How does a small protein hold on to a surface that is greasy and charged at once? This site offers phenylalanine, leucine, isoleucine and methionine side chains, which favor nonpolar partners. Among them stand aspartates and glutamates, which attract positive charge, and arginines, which attract negative charge. A binder has to bury the first kind and pair with the others, without setting like charges face to face.

The target is a SEC7 domain-containing protein from Gossypium, the cotton genus, and the sequence shown may be one domain of it. The binder is an 86-residue minibinder built mainly of helices. Every structure here, and every stated effect on binding, comes from a computer model; none was measured in a laboratory.

Target sequence: MELSLIKGGSLFNRKPSKGIEFLINTKKVGNSLEEVAAFLKNNTAGLSETVIGDYLGEREEFALRVMHTYVDSFNFKSMDFGEAIRFFLRGFRLPGEHRK
Starting binder sequence: MFEREIRRLLEAIERLLESVAPRDRKFKKEAKEIMKEVKEMYKKGRVGWIFVFAYAILRIVRKYGKNNREEAEELIRRLDRIRRRR

Computed backbone of the complex, before any changes:
């Protein structure tokens, strides 16, 4: 449907920083840390989970700040320590895997 | 080397986790399992996810382990320094 979003997702999977830049420049993703982090968290553009991790671990300062924002967006209020960690480790993989 | 820095950081995080609730057997068992899984990510070449999960663990320790807040903050700074040097 949205050509720029599809193209941006494909570019992200090859060159994550370039994909993010393209999506921001074409206004498919806002340029704030929160908007980029939400885009990665919601993963509506077919982003590879492996590549999401690659981007979040890049040395570039914006990506580092996105990674902090990404992690800080998870709500652990009602969880004990073990629950919070297991939720985080599994939550990213589970929403995409159990679609049947 | 980068690998050695990451390994030392993960060891420091593991020691921090052991100090957060030393009398809680459930917590200690879960912490060991979690750290084993994070170390396995390194073997699989998932370096980016290591930074994500290490940060998440340290943020949770900061929130839940009040006596360990300052050490968790220091380890976050070290994590970010290692990342900036890759």
């Amino acid at each position: 449907m949205e050509l720029s979003l599809i193209k941006g997702g494909s570019l992200f999977n090859r060159k994550p920083s370039k994909g993010i830049e393209f999506l921001i420049n074409t206004k498919k993703v806002g340029n704030s840390l929160e908007e980029v982090a939400a885009f990665l968290k919601n993963n509506t553009a077919g982003l590879s989970e492996t590549v999401i991790g690659d981007y979040l671990g890049e040395r570039e300062e914006f990506a580092l700040r996105v990674m902090h924002t990404y992690v800080d967006s998870f709500n652990f209020k009602s969880m004990d320590f073990g629950e919070a960690i297991r939720f985080f480790l599994r939550g990213f993989r589970l929403p995409g895997e159990h679609r049947k | 080397m980068f690998e050695r820095e990451i390994r030392r950081l993960l060891e420091a995080i593991e020691r921090l986790l052991e100090s957060v609730a030393p009398r809680d057997r459930k917590f200690k068992k879960e912490a060991k399992e979690i750290m084993k899984e994070v170390k396995e990510m390194y073997k699989k070449g998932r370096v980016g996810w290591i930074f994500v999960f290490a940060y998440a663990i340290l943020r949770i320790v900061r929130k839940y382990g009040k006596n360990n807040r300052e050490e968790a903050e220091e380890l976050i700074r070290r994590l970010d320094r290692i990342r900036r040097r890759r």

The starting design is the first baseline. Each variant is compared with the current baseline, and replaces it only if its predicted binding is better.

I want to ask about the middle of the interface: after the mutation to histidine in place of Trp49, at the start of the binder's helix 3, does binding go down? No, it is predicted to stay level, and the baseline is unchanged. Trp49 lies against the target's Glu49, Ile52, Gly53, Leu56 and Phe92. His49 touches Thr50, Gly53 and Asp54 instead, with a hydrogen bond to Asp54. Perhaps this polar contact makes up for the lost nonpolar surface.

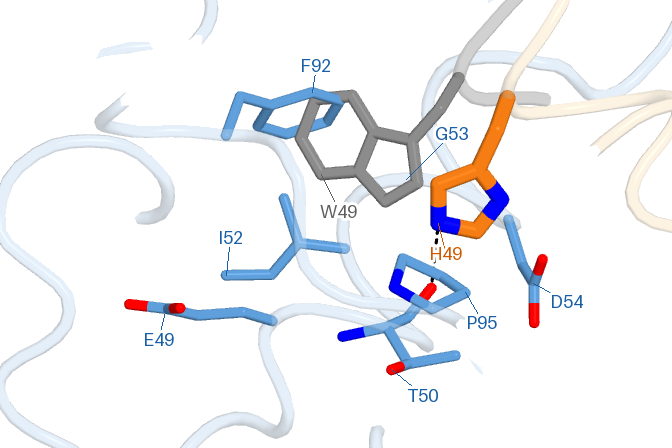
Histidine in place of Trp49, with the old side chain in gray, the new one in orange, and the target's Glu49, Thr50, Ile52, Gly53, Asp54, Phe92 and Pro95 in blue. In every panel, a dashed line is a polar contact in that particular model; some don't hold up in repeat predictions, and the text doesn't count them.

Is it true, as a colleague thinks, that the variant with asparagine in place of Val52, also in helix 3, binds more poorly than the baseline? Yes, your colleague is right about the prediction, and the drop is large. The baseline stays. Val52 rests against the target's Leu56, whereas Asn52 has no position the model is sure of. A likely reason is that a polar side chain suits this nonpolar neighbor badly.

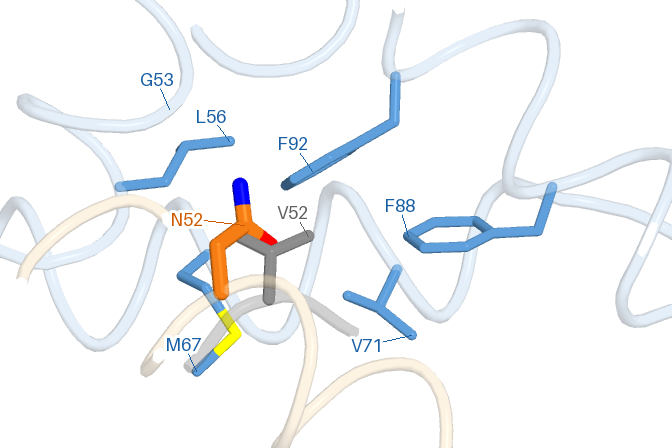
Asparagine in place of Val52, near the target's Gly53, Leu56, Met67, Val71, Phe88 and Phe92.

True or false: methionine in place of Phe51, next door in helix 3, would cost the binder some of its binding? True; binding is predicted to be plainly weaker, so the mutation is dropped. Phe51 makes only slight contact with the target's Gly57 and Met67, and Met51 makes none that lasts. Elsewhere, the binder's Tyr55 loses its hydrogen bond to Asp72. These contacts don't settle why binding falls.

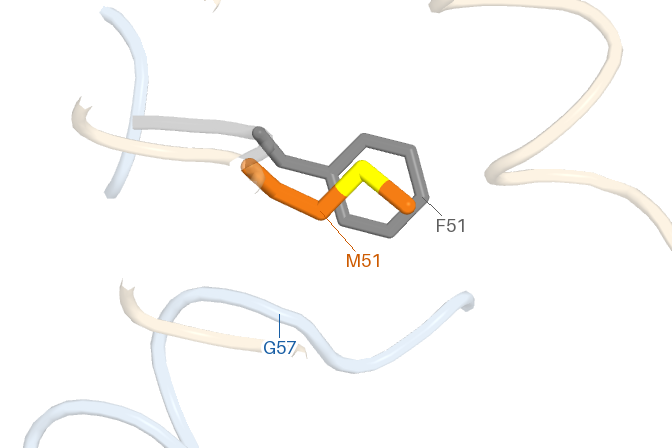
Methionine in place of Phe51, near the target's Gly57.

Back at position 52, does binding suffer after the mutation to glutamic acid in place of Val52? Yes, it goes down, again by a large predicted margin, and valine remains in the baseline. The contact with the target's Leu56 gives way to a side chain with no reliable placement. Glutamic acid is charged and asparagine is not, so what they share, polarity, is the likelier problem.

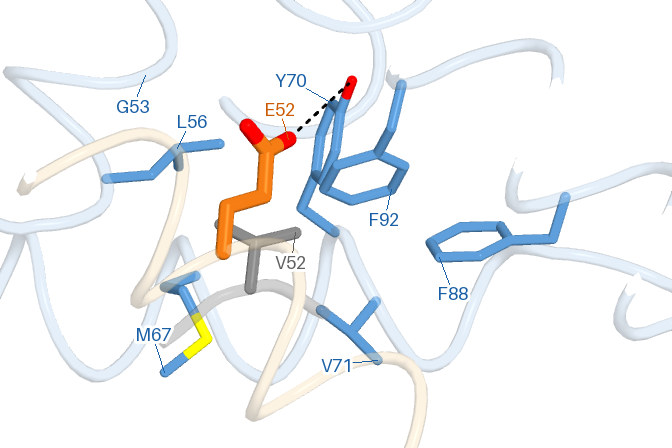
Glutamic acid in place of Val52, near the target's Gly53, Leu56, Met67, Tyr70, Val71, Phe88 and Phe92.

Suppose a colleague says that glutamine in place of Arg83, in helix 4, makes a poorer binder. Is that so? Yes, predicted binding is worse, and the baseline keeps its arginine. Arg83 hydrogen-bonds to the target's backbone at Leu56, Glu58 and Ala63 and lies along Gly57, Glu58 and Leu64. Gln83 keeps only Leu64. The shorter, uncharged side chain probably cannot replace that network.

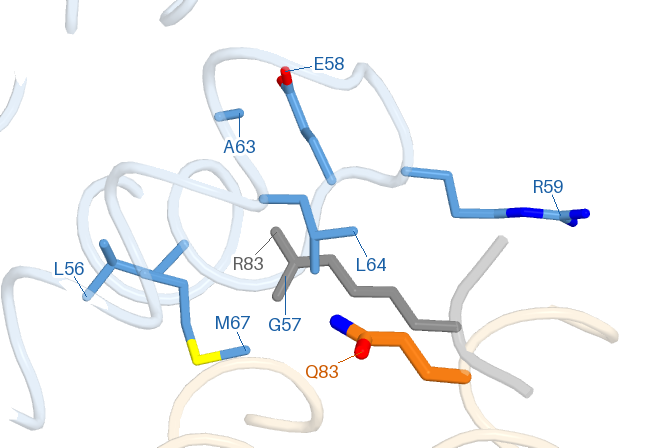
Glutamine in place of Arg83, near the target's Leu56, Gly57, Glu58, Arg59, Ala63, Leu64 and Met67.

True or false: histidine in place of the binder's Arg59, in helix 3, would cost it binding? False; binding is predicted to be retained, with no gain, so the baseline stands. Arg59 forms a salt bridge with the target's Asp72. His59 still hydrogen-bonds to Asp72 and also touches Val71. Keeping a polar partner for Asp72 may be enough here.

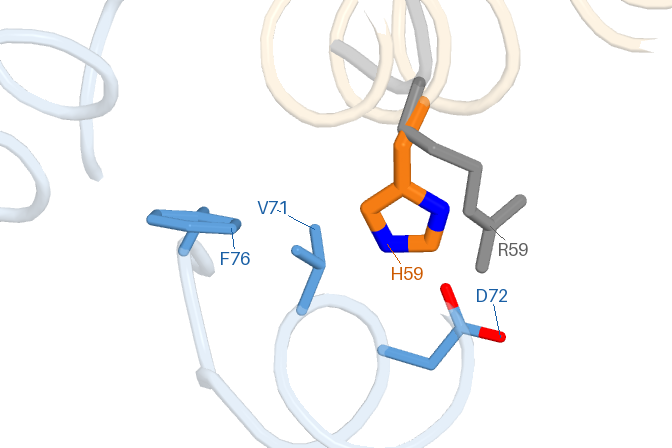
Histidine in place of the binder's Arg59, near the target's Val71, Asp72 and Phe76.

What of serine in place of Lys26, in helix 2: does binding drop? No, the prediction is level, and the baseline does not change. Neither Lys26 nor Ser26 holds a steady contact with the target in this comparison, which fits the lack of effect.

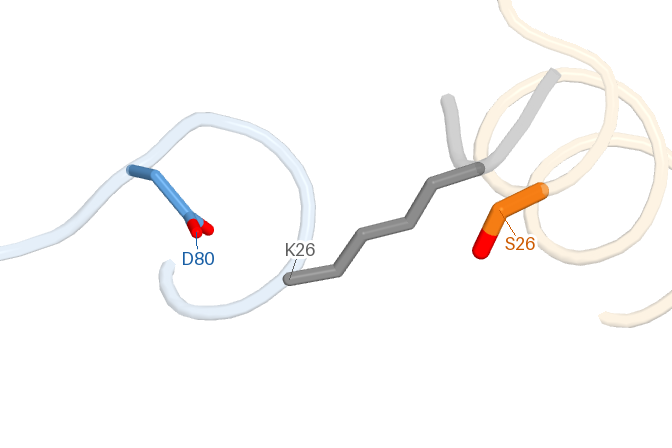
Serine in place of Lys26, near the target's Asp80.

Is it true that lysine in place of Gly48, at the start of helix 3, binds more poorly than the baseline? No, it is predicted to bind more strongly, and Lys48 is carried forward. Gly48 only grazes the target's Gly53 and Gly57, while Lys48 reaches Asp54, Gly57 and Glu58. A positive side chain beside two acidic residues is a plausible source of the gain, though the binder's Glu33 and Glu37 also pick up salt bridges with the target's Arg86.

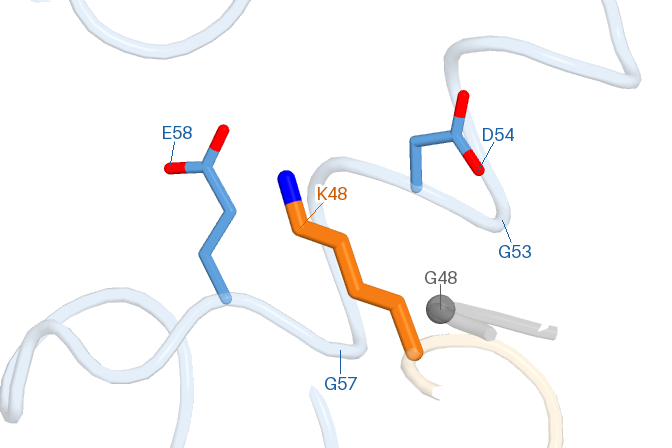
Lysine in place of Gly48, near the target's Gly53, Asp54, Gly57 and Glu58.

True or false: glutamine in place of the binder's Arg86, in the loop that ends the chain, would weaken binding? False; the model predicts a gain, and Gln86 joins Lys48 in the baseline. Arg86 leans on the target's Arg59. Gln86 does too, and adds a hydrogen bond to the backbone of Gly57. Removing one of two neighboring positive charges probably helps, even though Glu37 loses its salt bridge with the target's Arg86.

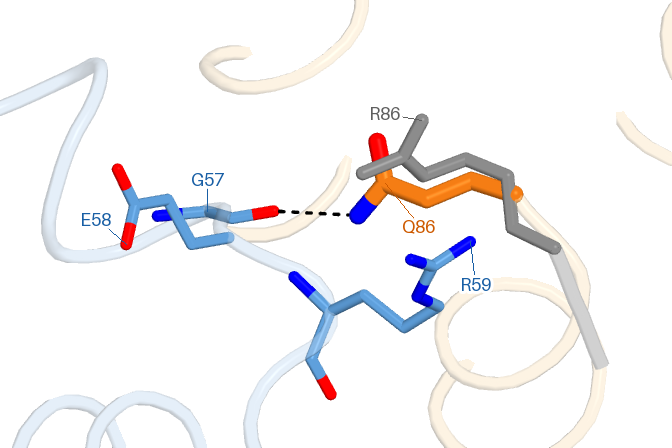
Glutamine in place of the binder's Arg86, near the target's Gly57, Glu58 and Arg59.

Now take two mutations together, aspartic acid in place of Glu30 in helix 2 and valine in place of Phe53 in helix 3. Is binding going down? No, it is predicted to go up, and both are carried forward. Glu30 hydrogen-bonds to the backbone of the target's Gly82; Asp30 lies against Gly82 and forms a salt bridge with Arg86. Both acids sit near the like-charged Asp80. Phe53 covers Phe88, Leu89 and Phe92, while Val53 keeps only Leu89. The new salt bridge may contribute, but the pair was not separated, so neither mutation can claim the gain.

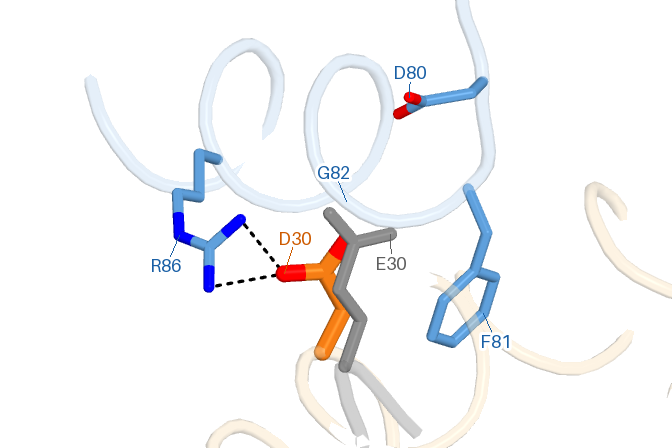
Aspartic acid in place of Glu30, near the target's Asp80, Phe81, Gly82 and Arg86.

A colleague expects alanine in place of Glu37, in helix 2, to bind more poorly than this baseline. Is that right? No, binding is predicted to be comparable, and the baseline is kept. By now Glu37 has only a faint contact with the target's Leu89, and Ala37 has nothing steady, so there is little to lose.

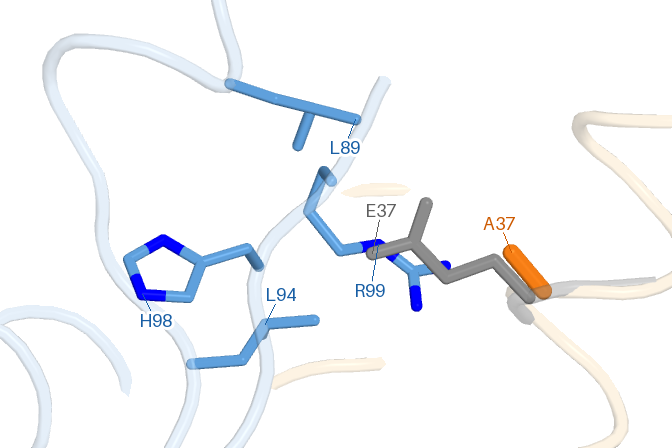
Alanine in place of Glu37, near the target's Leu89, Leu94, His98 and Arg99.

True or false: isoleucine in place of Arg46, in the loop before helix 3, would cost some binding? True, the model predicts a plain loss, and Arg46 stays. It forms a salt bridge with the target's Asp54, which Ile46 gives up for contact with Pro95. Losing the charge partner of an acidic residue is the likely cost.

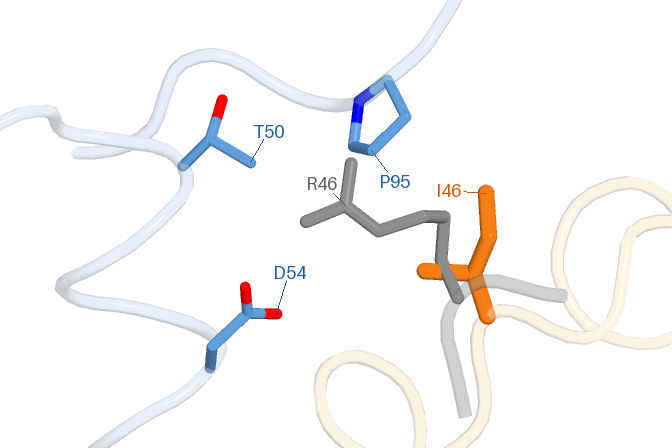
Isoleucine in place of Arg46, near the target's Thr50, Asp54 and Pro95.

After the mutation to methionine in place of Arg84, in helix 4, does binding fall? No, it is predicted to stay level, so the baseline remains. Arg84 forms a salt bridge with the target's Glu61, and its backbone hydrogen-bonds to Arg59. Met84 lies against Arg59, Glu61 and Leu64. Nonpolar contact with Leu64 may offset the lost charge pairing.

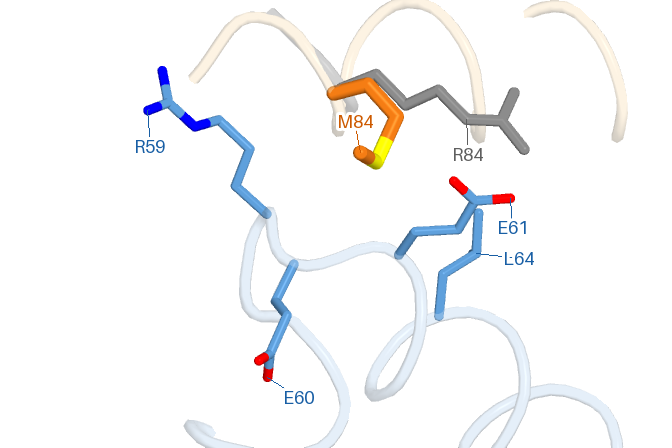
Methionine in place of Arg84, near the target's Arg59, Glu60, Glu61 and Leu64.

Do isoleucine in place of Phe27 and valine in place of Ala31, made together in helix 2, give a poorer binder? Yes, far poorer by prediction, and neither is kept. Ile27 still touches the target's Phe81, as Phe27 does, and adds Gly82. Ala31 only brushes Phe81, and Val31 has no steady contact. Lys26 also loses a salt bridge with Asp80. Losing an aromatic partner for Phe81 may matter, but the two mutations cannot be told apart.

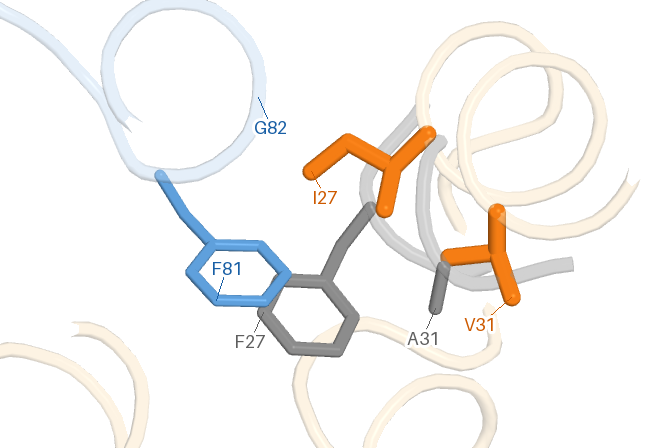
Isoleucine in place of Phe27 and valine in place of Ala31, near the target's Phe81 and Gly82.

True or false: isoleucine in place of Phe51 in helix 3, combined with lysine in place of Arg84 in helix 4, would cost binding? True, binding is predicted to be worse, and the baseline holds. Ile51 barely reaches the target's Gly57. Lys84 keeps the salt bridge with Glu61 and gains Leu64, but loses the backbone hydrogen bond to Arg59. Arg46 also loses its salt bridge with Asp54, which may contribute. Which mutation is responsible stays open.

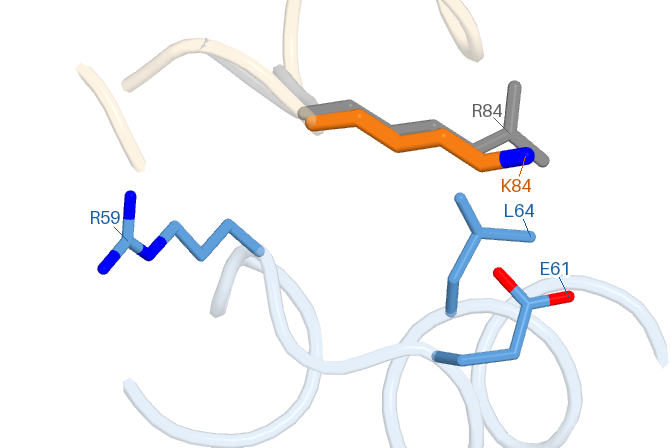
Lysine in place of Arg84, near the target's Arg59, Glu61 and Leu64.

Position 31 can be asked about alone: with methionine in place of Ala31, is binding going down? Yes, it is predicted to be worse, and alanine stays. Met31 gains contact with the target's Ile85, yet the binder's Ile57 loses Phe81. The longer side chain may disturb its neighbors, so one added contact does not ensure a better design.

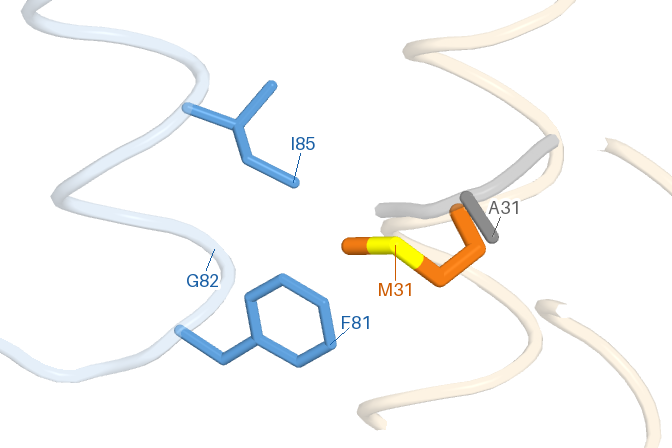
Methionine in place of Ala31, near the target's Phe81, Gly82 and Ile85.

Would a colleague be right that histidine in place of Tyr64 in helix 3, with valine in place of Ile82 in helix 4, binds more poorly? No, binding is predicted to be comparable, and the baseline is unchanged. Tyr64 hydrogen-bonds to the backbone of the target's Phe81, while His64 lies against Phe81 itself. Neither Ile82 nor Val82 has a steady contact. One interaction with Phe81 seems to stand in for the other.

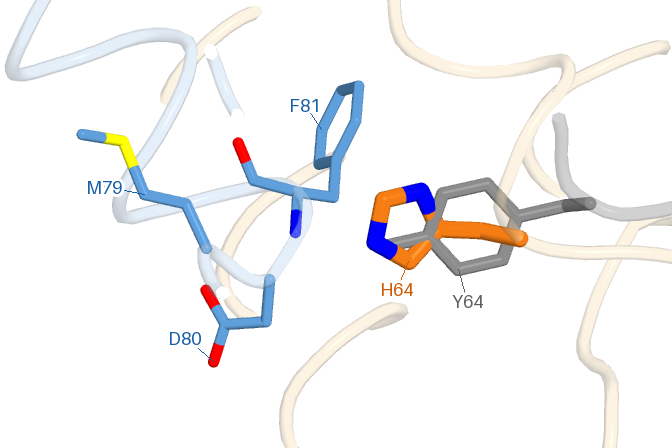
Histidine in place of Tyr64, near the target's Met79, Asp80 and Phe81.

The best design overall therefore carries Asp30, Lys48, Val53 and Gln86, and its predicted binding is far better than that of the starting design.

Final binder sequence: MFEREIRRLLEAIERLLESVAPRDRKFKKDAKEIMKEVKEMYKKGRVKWIFVVAYAILRIVRKYGKNNREEAEELIRRLDRIRRRQ

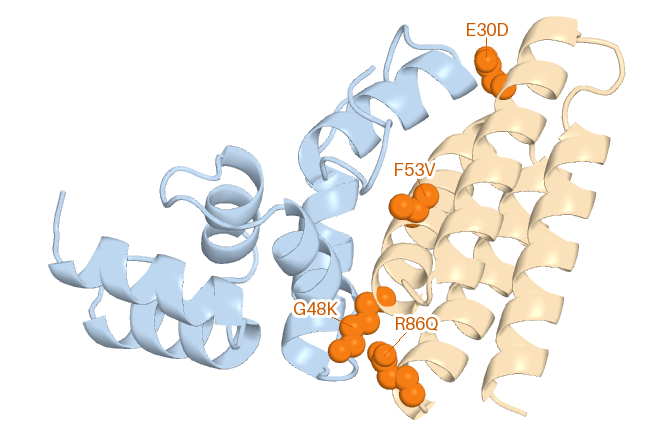
The whole final complex, with the target in pale blue, the binder in pale orange, and the side chains that differ from the start as orange spheres.

What, then, does this target want from a binder? The predictions favor a nonpolar side chain at position 52, facing Leu56; both polar replacements fail badly. They favor arginine at 83, where glutamine loses most of the contacts, and positive charge at 46 and 48, near the acidic Asp54. At 86, beside the target's Arg59, neutral glutamine is preferred to arginine. Aspartic acid at 30 and valine at 53 are favored only as a pair.

Small alanine looks best at 31, since methionine alone is worse. Phenylalanine is the safer choice at 51, where methionine is worse and isoleucine was tried only in company, and at 27, where the evidence is also from a pair. Positions 26, 37, 49, 59 and 84 each accept at least one replacement without predicted loss, as does the pair at 64 and 82, though some were tested on earlier baselines. Above all, avoid polar groups at 52, and do not trade away the charge partner of Asp54 for a greasy contact.